# Substitutions in a minibinder against a DUF937 protein

The target is a DUF937 domain-containing protein from Desulfuromonadia. Its binding site is mostly helical, with some loop residues, and mixes hydrophobic and charged side chains.

Target sequence: MGIVDDITGKLGMGKQGSESKEGSLLSGVMEMFSGRESGGLQGLISSFQQRGLGDIVSSWVSRGENRPISPDQVKEGMGRDRVQQLAARAGVSEDEAAGDLSRHLPDFVDRMTPDGNVPQSGWMEKGMEFLKGRFSR

Starting minibinder, 70 residues: SSPKERAKESFRLYMDPKASRSERGRYQSEFNKYAKMAMDEAIENGDEKLVEELLDMPMKMMKKVAKDAQ

Folding the sequences together gives this model.
Amino acid sequence: MGIVDDITGKLGMGKQGSESKEGSLLSGVMEMFSGRESGGLQGLISSFQQRGLGDIVSSWVSRGENRPISPDQVKEGMGRDRVQQLAARAGVSEDEAAGDLSRHLPDFVDRMTPDGNVPQSGWMEKGMEFLKGRFSR
Amino acid sequence: SSPKERAKESFRLYMDPKASRSERGRYQSEFNKYAKMAMDEAIENGDEKLVEELLDMPMKMMKKVAKDAQ
Repeated sequence: MGIVDDITGKLGMGKQGSESKEGSLLSGVMEMFSGRESGGLQGLISSFQQRGLGDIVSSWVSRGENRPISPDQVKEGMGRDRVQQLAARAGVSEDEAAGDLSRHLPDFVDRMTPDGNVPQSGWMEKGMEFLKGRFSR
Repeated sequence: SSPKERAKESFRLYMDPKASRSERGRYQSEFNKYAKMAMDEAIENGDEKLVEELLDMPMKMMKKVAKDAQ
């Protein structure tokens, strides 16, 4: 417990203000899934569910312990093309990107779902449709 | 206070580096509630700038969580 807590704290806190490989990877995931076509956080979760990893991802959303995920499962859940793109952005190998994501995705999803629920996007869709309508005219 | 002002306040509180994880969960829930109301009002009034601001705040929240997870 103490060693894991120390490592997690040092990795998360000590690099807040600098560019790091881990920060670039999570930012890339966020950018990949923040477009209207990708469905945001729900889109990320659905990608893992469709690829047979729904039980693991559900543990990250629900209260309780986050189940671990392996680098190979990250490659499967996100799709190898996405992992390759993230690796290229961060300047690392695909194996390194998958490893870093396997360590950080559970906590990232958990923090984005603090109530055990994926945030609703209905009002955001309304706003995006409003802007799209004005630009189409 | 208006829904717009309450949404912005909840966002500010969420982004405060001193906020605990539990407090940020509550601020996120409050933000979503008031952002929904503020969005409805902004669309009704044709306030394109406010619509864009409201859409940008969740993106900033996600970026903060990504940085904090490092």

All complexes here are computer models, and the binding outcomes are predicted from them rather than measured.

Initially, binder helix 2 lies against target Pro114, Trp123 and Lys126, while helix 3 runs from target Phe130 and Leu131 toward Phe108 and Leu26. Each round makes substitutions in the working design, the best binder so far, and is judged against it.

## Lysine 63 to methionine

Problem: Does lysine 63 to methionine strengthen binding to the target?

Solution: No, predicted binding gets weaker, and lysine stays. Lys63, in binder helix 3, has no lasting target contact, and the variant cannot be placed reliably, so the contacts leave this loss unexplained.

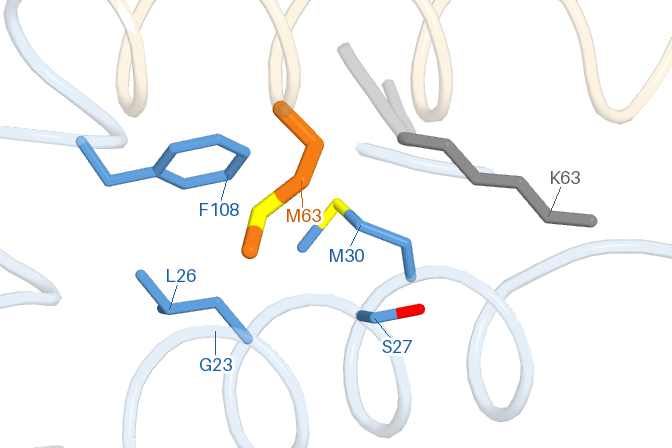
Lysine 63 to methionine, with the old side chain gray, the new one orange, and target residues including Ser27 and Met30 blue. Each close-up shows one of several predicted models, with close polar atoms joined by dashes; the discussion ignores those that don't recur across predictions.

## Methionine 39 to arginine and alanine 69 to serine

Problem: State whether this pair is favourable or unfavourable for binding.

Solution: Strongly unfavourable in the prediction, so neither is kept. Met39 in binder helix 2 rests against target Trp123 and Gly127, while Ala69 in helix 3 grazes target Leu26 and His104. The variant's placement is uncertain. Arginine's charge may suit the nonpolar patch poorly, but either substitution could be responsible.

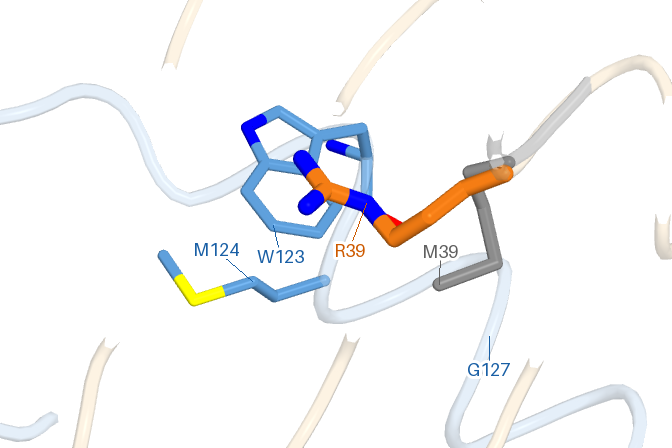
Methionine 39 to arginine, overlaid on the earlier pose beside target Trp123, Met124 and Gly127.

## Glycine 25 to leucine and lysine 67 to proline

Problem: Classify this pair's effect on affinity: enhancing, neutral, or detrimental?

Solution: Detrimental, as modelled, and both are dropped. Gly25 in binder helix 2 only brushes target Pro114 and Asp115, and Lys67 has no persistent contact. No dependable complex emerges. Proline may disrupt helix 3, though its effect is not isolated.

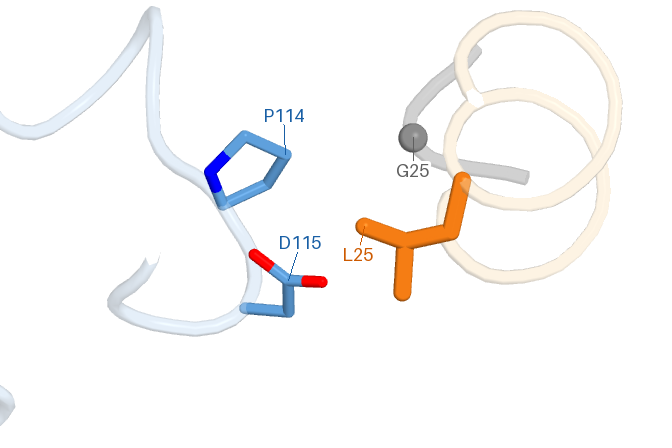
Glycine 25 to leucine, near target Pro114 and Asp115.

## Alanine 35 to glutamate and glutamate 48 to aspartate

Problem: How does this variant compare with the working design in affinity?

Solution: It is predicted to fall short and is set aside. Ala35 in binder helix 2 sits against target Trp123. Glu48 in helix 3 touches target Phe130 and Leu131 and forms a salt bridge with Arg134. The new contacts are uncertain; a charge beside tryptophan or aspartate's shorter reach might each hurt.

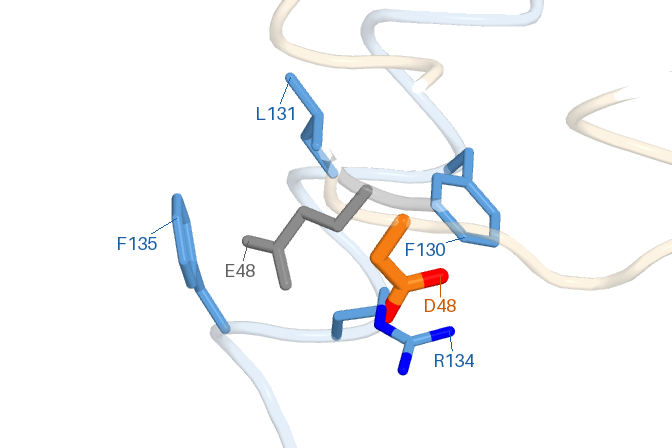
Glutamate 48 to aspartate, overlaid on the earlier pose beside target Phe130, Leu131 and Arg134.

## Lysine 8 to arginine

Problem: Does lysine 8 to arginine strengthen binding?

Solution: No, predicted binding stays about the same, and lysine remains. Neither side chain engages the target steadily from binder helix 1. Elsewhere, binder Met59 gains contact with target Met30, and binder Met62 with target Phe108, without evident benefit.

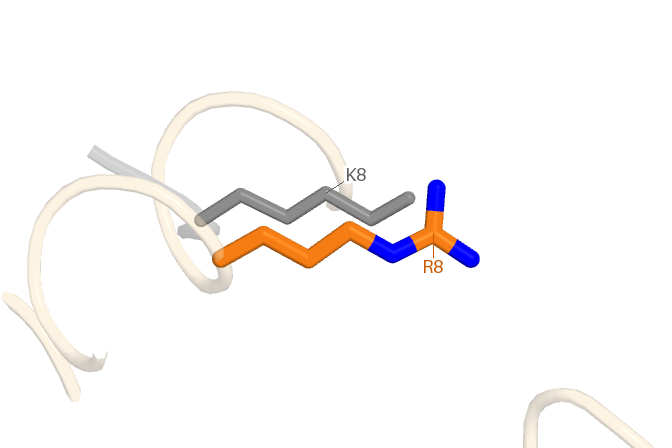
Lysine 8 to arginine, with no target residue near enough to draw.

## Proline 58 to glutamine

Problem: State whether proline 58 to glutamine is favourable or unfavourable.

Solution: Favourable for predicted binding, so Gln58 enters the working design. Both residues lie against target Trp123 and Met124. Binder Asp68 and Ala69 now reach target Arg111 and Phe108 respectively, while binder Met59 and Met62 lose target Ser34 and Met112. Proline lacks the backbone hydrogen used in helical hydrogen bonds, so removing it plausibly lets helix 3 settle better.

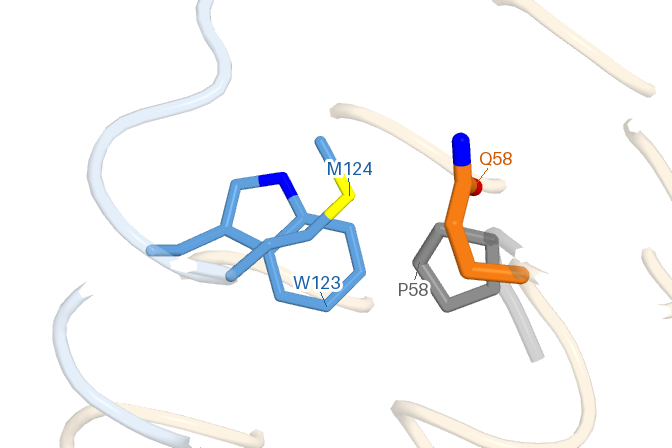
Proline 58 to glutamine, beside target Trp123 and Met124.

## Glutamine 70 to asparagine

Problem: Is glutamine 70 to asparagine enhancing, neutral, or detrimental?

Solution: Severely detrimental to computed affinity, so glutamine stays. Gln70, the binder's terminal residue, nestles against target Glu22 and Gly23. Asparagine holds the same amide on a shorter stem and may not reach them, although the variant yields no reliable arrangement to confirm this.

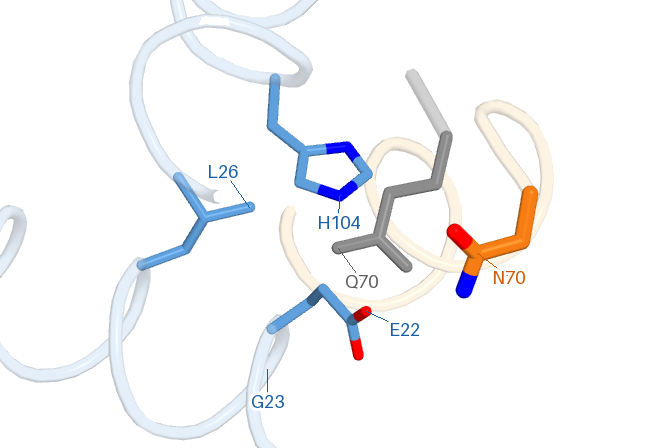
Glutamine 70 to asparagine, near target Glu22, Gly23 and His104.

## Asparagine 32 to glutamine

Problem: How does asparagine 32 to glutamine compare with the working design?

Solution: It comes out ahead in predicted affinity and is carried forward. Asn32 in binder helix 2 hardly reaches target Pro119 and Trp123. Gln32 leans on that proline and hydrogen-bonds to the tryptophan, suggesting that the extra length brings its amide within range.

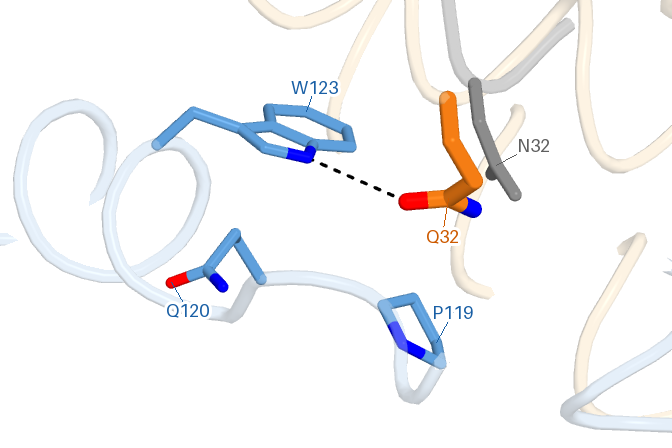
Asparagine 32 to glutamine, near target Pro119, Gln120 and Trp123.

## Serine 29 to threonine and lysine 63 to tyrosine

Problem: Do these substitutions strengthen binding?

Solution: Yes, modelled binding strengthens, and both are kept. In binder helix 2, Ser29 skims target Pro114 and Asp115, whereas Thr29 hydrogen-bonds to that aspartate. Binder Lys63, by now touching target Lys10, gives way to a tyrosine against target Met30. Aromatic rings pair well with methionine, but either substitution could supply the gain.

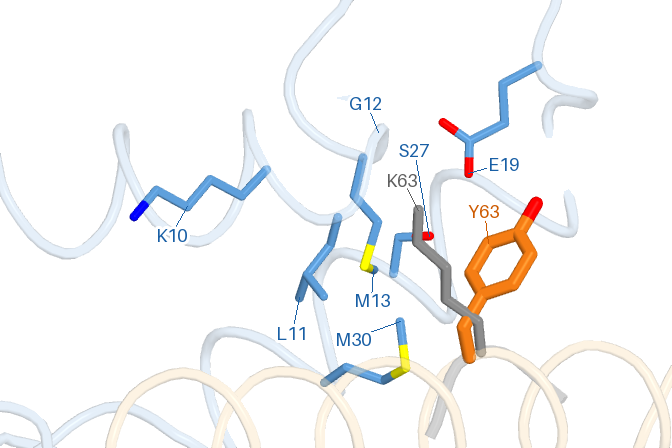
Lysine 63 to tyrosine, near target Lys10, Ser27 and Met30.

## Glutamine 28 to leucine

Problem: State whether glutamine 28 to leucine is favourable or unfavourable.

Solution: Favourable, by prediction, and Leu28 joins the working design. Gln28 in binder helix 2 touches target Pro114 and hydrogen-bonds to the backbone of target Met112. Leucine fits against both nonpolar residues, so hydrophobic packing seems to outweigh the lost bond. Binder Met62 also regains target Met112, and binder Tyr63 reaches target Ser27.

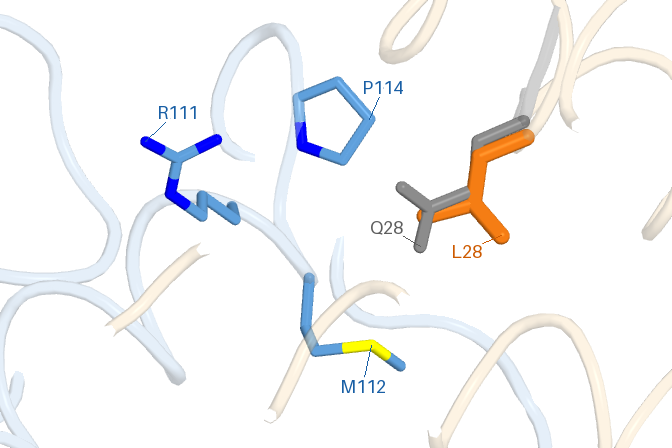
Glutamine 28 to leucine, beside target Arg111, Met112 and Pro114.

## Alanine 69 to glutamate

Problem: Classify alanine 69 to glutamate: enhancing, neutral, or detrimental?

Solution: Highly detrimental to predicted affinity, so alanine stays. Binder Ala69 tucks against target Asp107 and Phe108, with a backbone hydrogen bond to target His104. Glutamate keeps that bond and adds a salt bridge to target Arg111, but approaches the negative Asp107. Both it and binder Ala66 lose target Phe108. Repulsion and disturbed packing probably outweigh the new attraction.

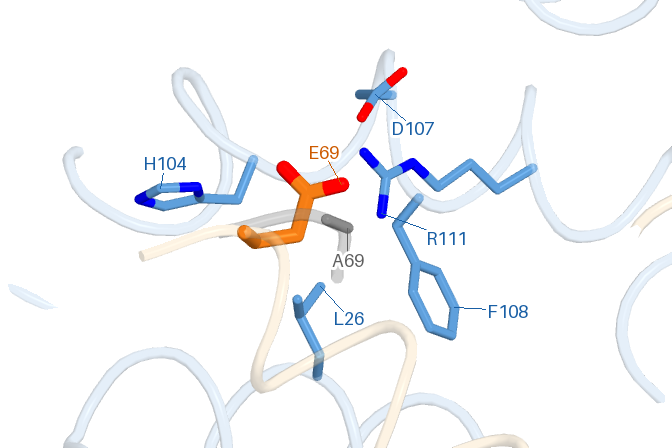
Alanine 69 to glutamate, among target His104, Asp107, Phe108 and Arg111.

## Valine 51 to tyrosine and methionine 59 to lysine

Problem: How does this variant's affinity compare with the working design's?

Solution: It falls far short in the prediction and is discarded. In binder helix 3, Val51 fits against target Gly127, Phe130 and Leu131, and Met59 touches target Glu31. The variant has no trustworthy placement. Tyrosine may overfill the valine's space, though lysine could also contribute.

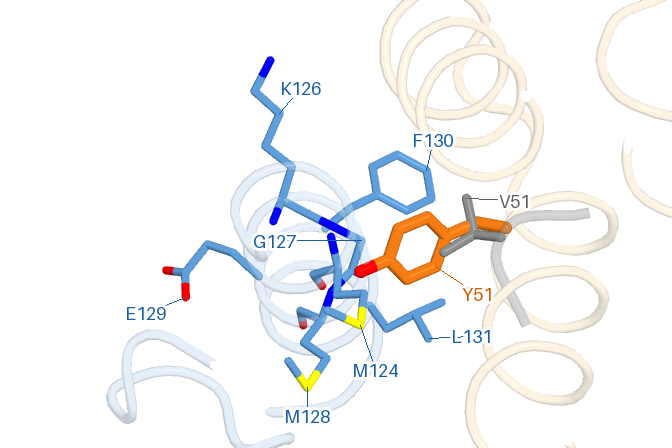
Valine 51 to tyrosine, overlaid on the earlier pose near target Gly127, Phe130 and Leu131.

## Alanine 66 to isoleucine

Problem: Does alanine 66 to isoleucine strengthen binding?

Solution: No, computed binding stays about the same, and alanine remains. From binder helix 3, both residues contact target Leu26 and Phe108. Isoleucine also reaches target Ser27, but binder Tyr63 loses it, so the changes may cancel.

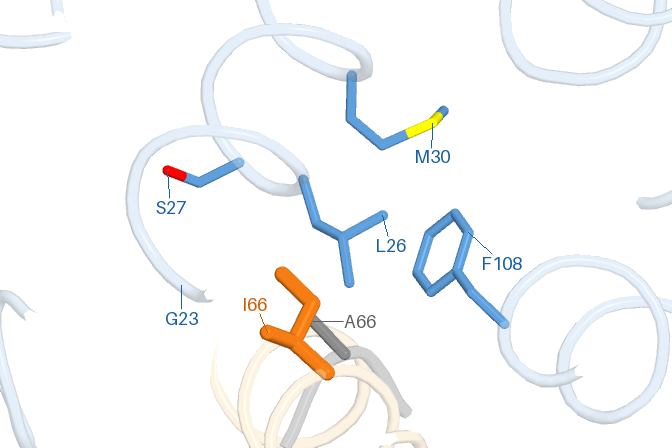
Alanine 66 to isoleucine, beside target Leu26, Ser27 and Phe108.

## Glutamine 58 to alanine

Problem: State whether glutamine 58 to alanine is favourable or unfavourable.

Solution: Neither; it looks neutral in the model, and glutamine stays. Alanine retains the contacts with target Trp123 and Met124. Binder Glu48 trades target Phe130 for Leu131, and binder Met62 loses target Met112. The earlier gain here probably reflects removing proline more than adding glutamine.

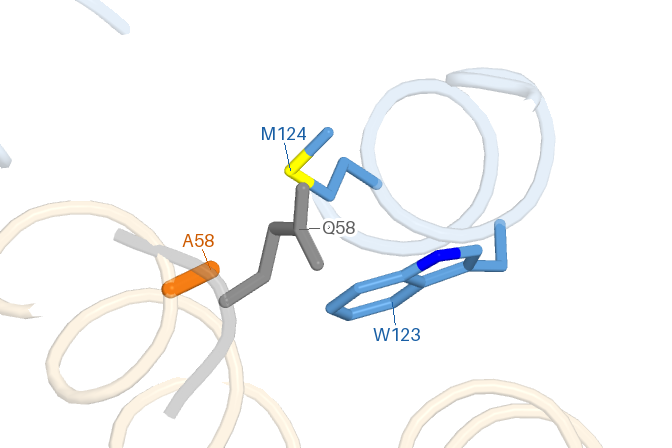
Glutamine 58 to alanine, beside target Trp123 and Met124.

## Aspartate 68 to glutamate

Problem: Is aspartate 68 to glutamate enhancing, neutral, or detrimental?

Solution: Detrimental to predicted affinity, so aspartate stays. Both residues rest on target Arg111 from binder helix 3, but glutamate replaces a backbone hydrogen bond with a salt bridge. The original bond may position the helix end better than a flexible charge pair does.

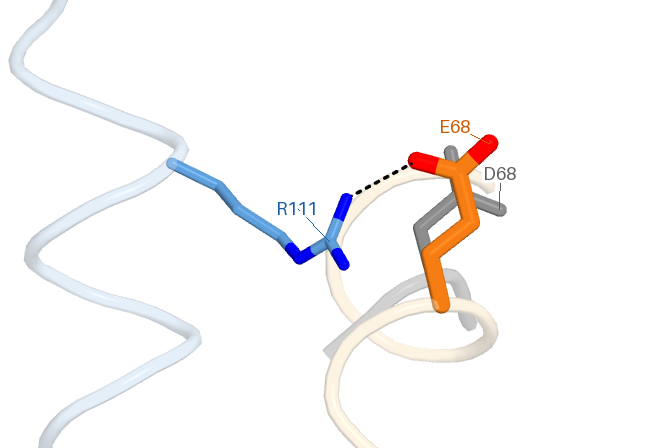
Aspartate 68 to glutamate, beside target Arg111.

## Glycine 25 to leucine and alanine 35 to valine

Problem: How does this variant compare with the working design?

Solution: Its predicted affinity falls far short, and neither substitution is kept. Binder Leu25 settles on target Pro114, which glycine only grazes, and Val35 retains alanine's contact with target Trp123. However, binder Phe31 loses its packing against that tryptophan, binder Gln32 loses its hydrogen bond to it, and binder Met62 leaves target Met112. Branched valine may crowd the ring, but leucine could share the blame.

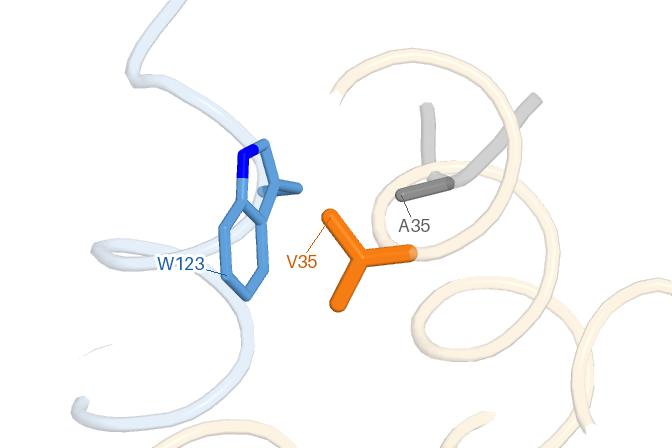
Alanine 35 to valine, beside target Trp123.

## Glutamine 32 to serine

Problem: Does glutamine 32 to serine strengthen binding?

Solution: No, binding is expected to weaken, and glutamine stays. Serine scarcely reaches target Pro119 and Trp123, giving up glutamine's packing and hydrogen bond, although binder Tyr63 gains target Met13. Like asparagine, serine seems too short.

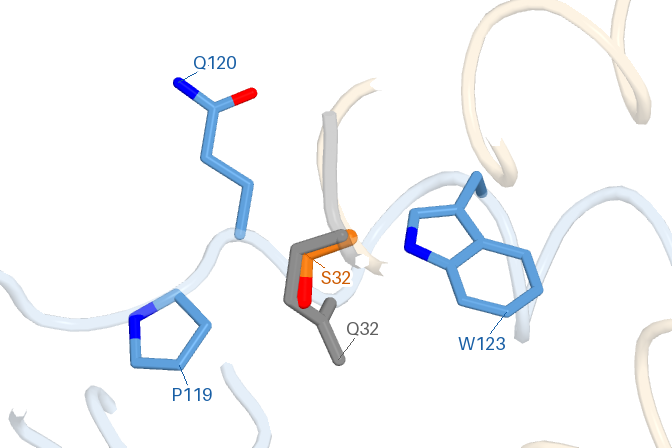
Glutamine 32 to serine, near target Pro119, Gln120 and Trp123.

## The resulting design

The best design overall carries glutamine 28 to leucine, serine 29 to threonine, asparagine 32 to glutamine, proline 58 to glutamine and lysine 63 to tyrosine. It is predicted to bind far better than the start, with a confidently modelled interface.

Final sequence: SSPKERAKESFRLYMDPKASRSERGRYLTEFQKYAKMAMDEAIENGDEKLVEELLDMQMKMMYKVAKDAQ

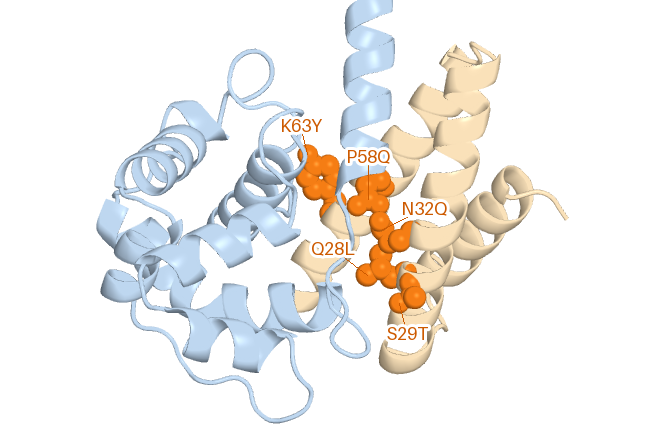
The final complex, with the target pale blue, the binder pale orange, and side chains that differ from the start as orange spheres.

## What this target wants from a binder

The predictions favor two helices that gather around target Trp123, using binder Phe31, Ala35, Lys36, Met39 and a hydrogen-bonding glutamine at 32. At binder position 58, glutamine and alanine serve about equally. Binder Val51 and Leu55 extend the nonpolar surface around target Gly127, flanked by salt bridges from binder Asp40 and Glu48 to target Lys126 and Arg134.

The models also favor leucine at binder position 28, which joins Met62 and Val65 around target Met112. Binder Thr29 and Tyr63 are supported only as a pair; in the final complex, the tyrosine contacts target Ser27 and Glu31. The binder's tip fares best with Asp68 against target Arg111, small Ala69 beside target Asp107, and Gln70 reaching target Gly23, while position 66 accepts alanine or isoleucine.

The predictions disfavor proline at binder position 58, shorter side chains at 32 and 70, methionine at 63, and glutamate at 68 or 69, even with a new salt bridge. Extra bulk at 35 or 51 and charge at 35 or 39 also look risky, though that evidence comes only from paired substitutions.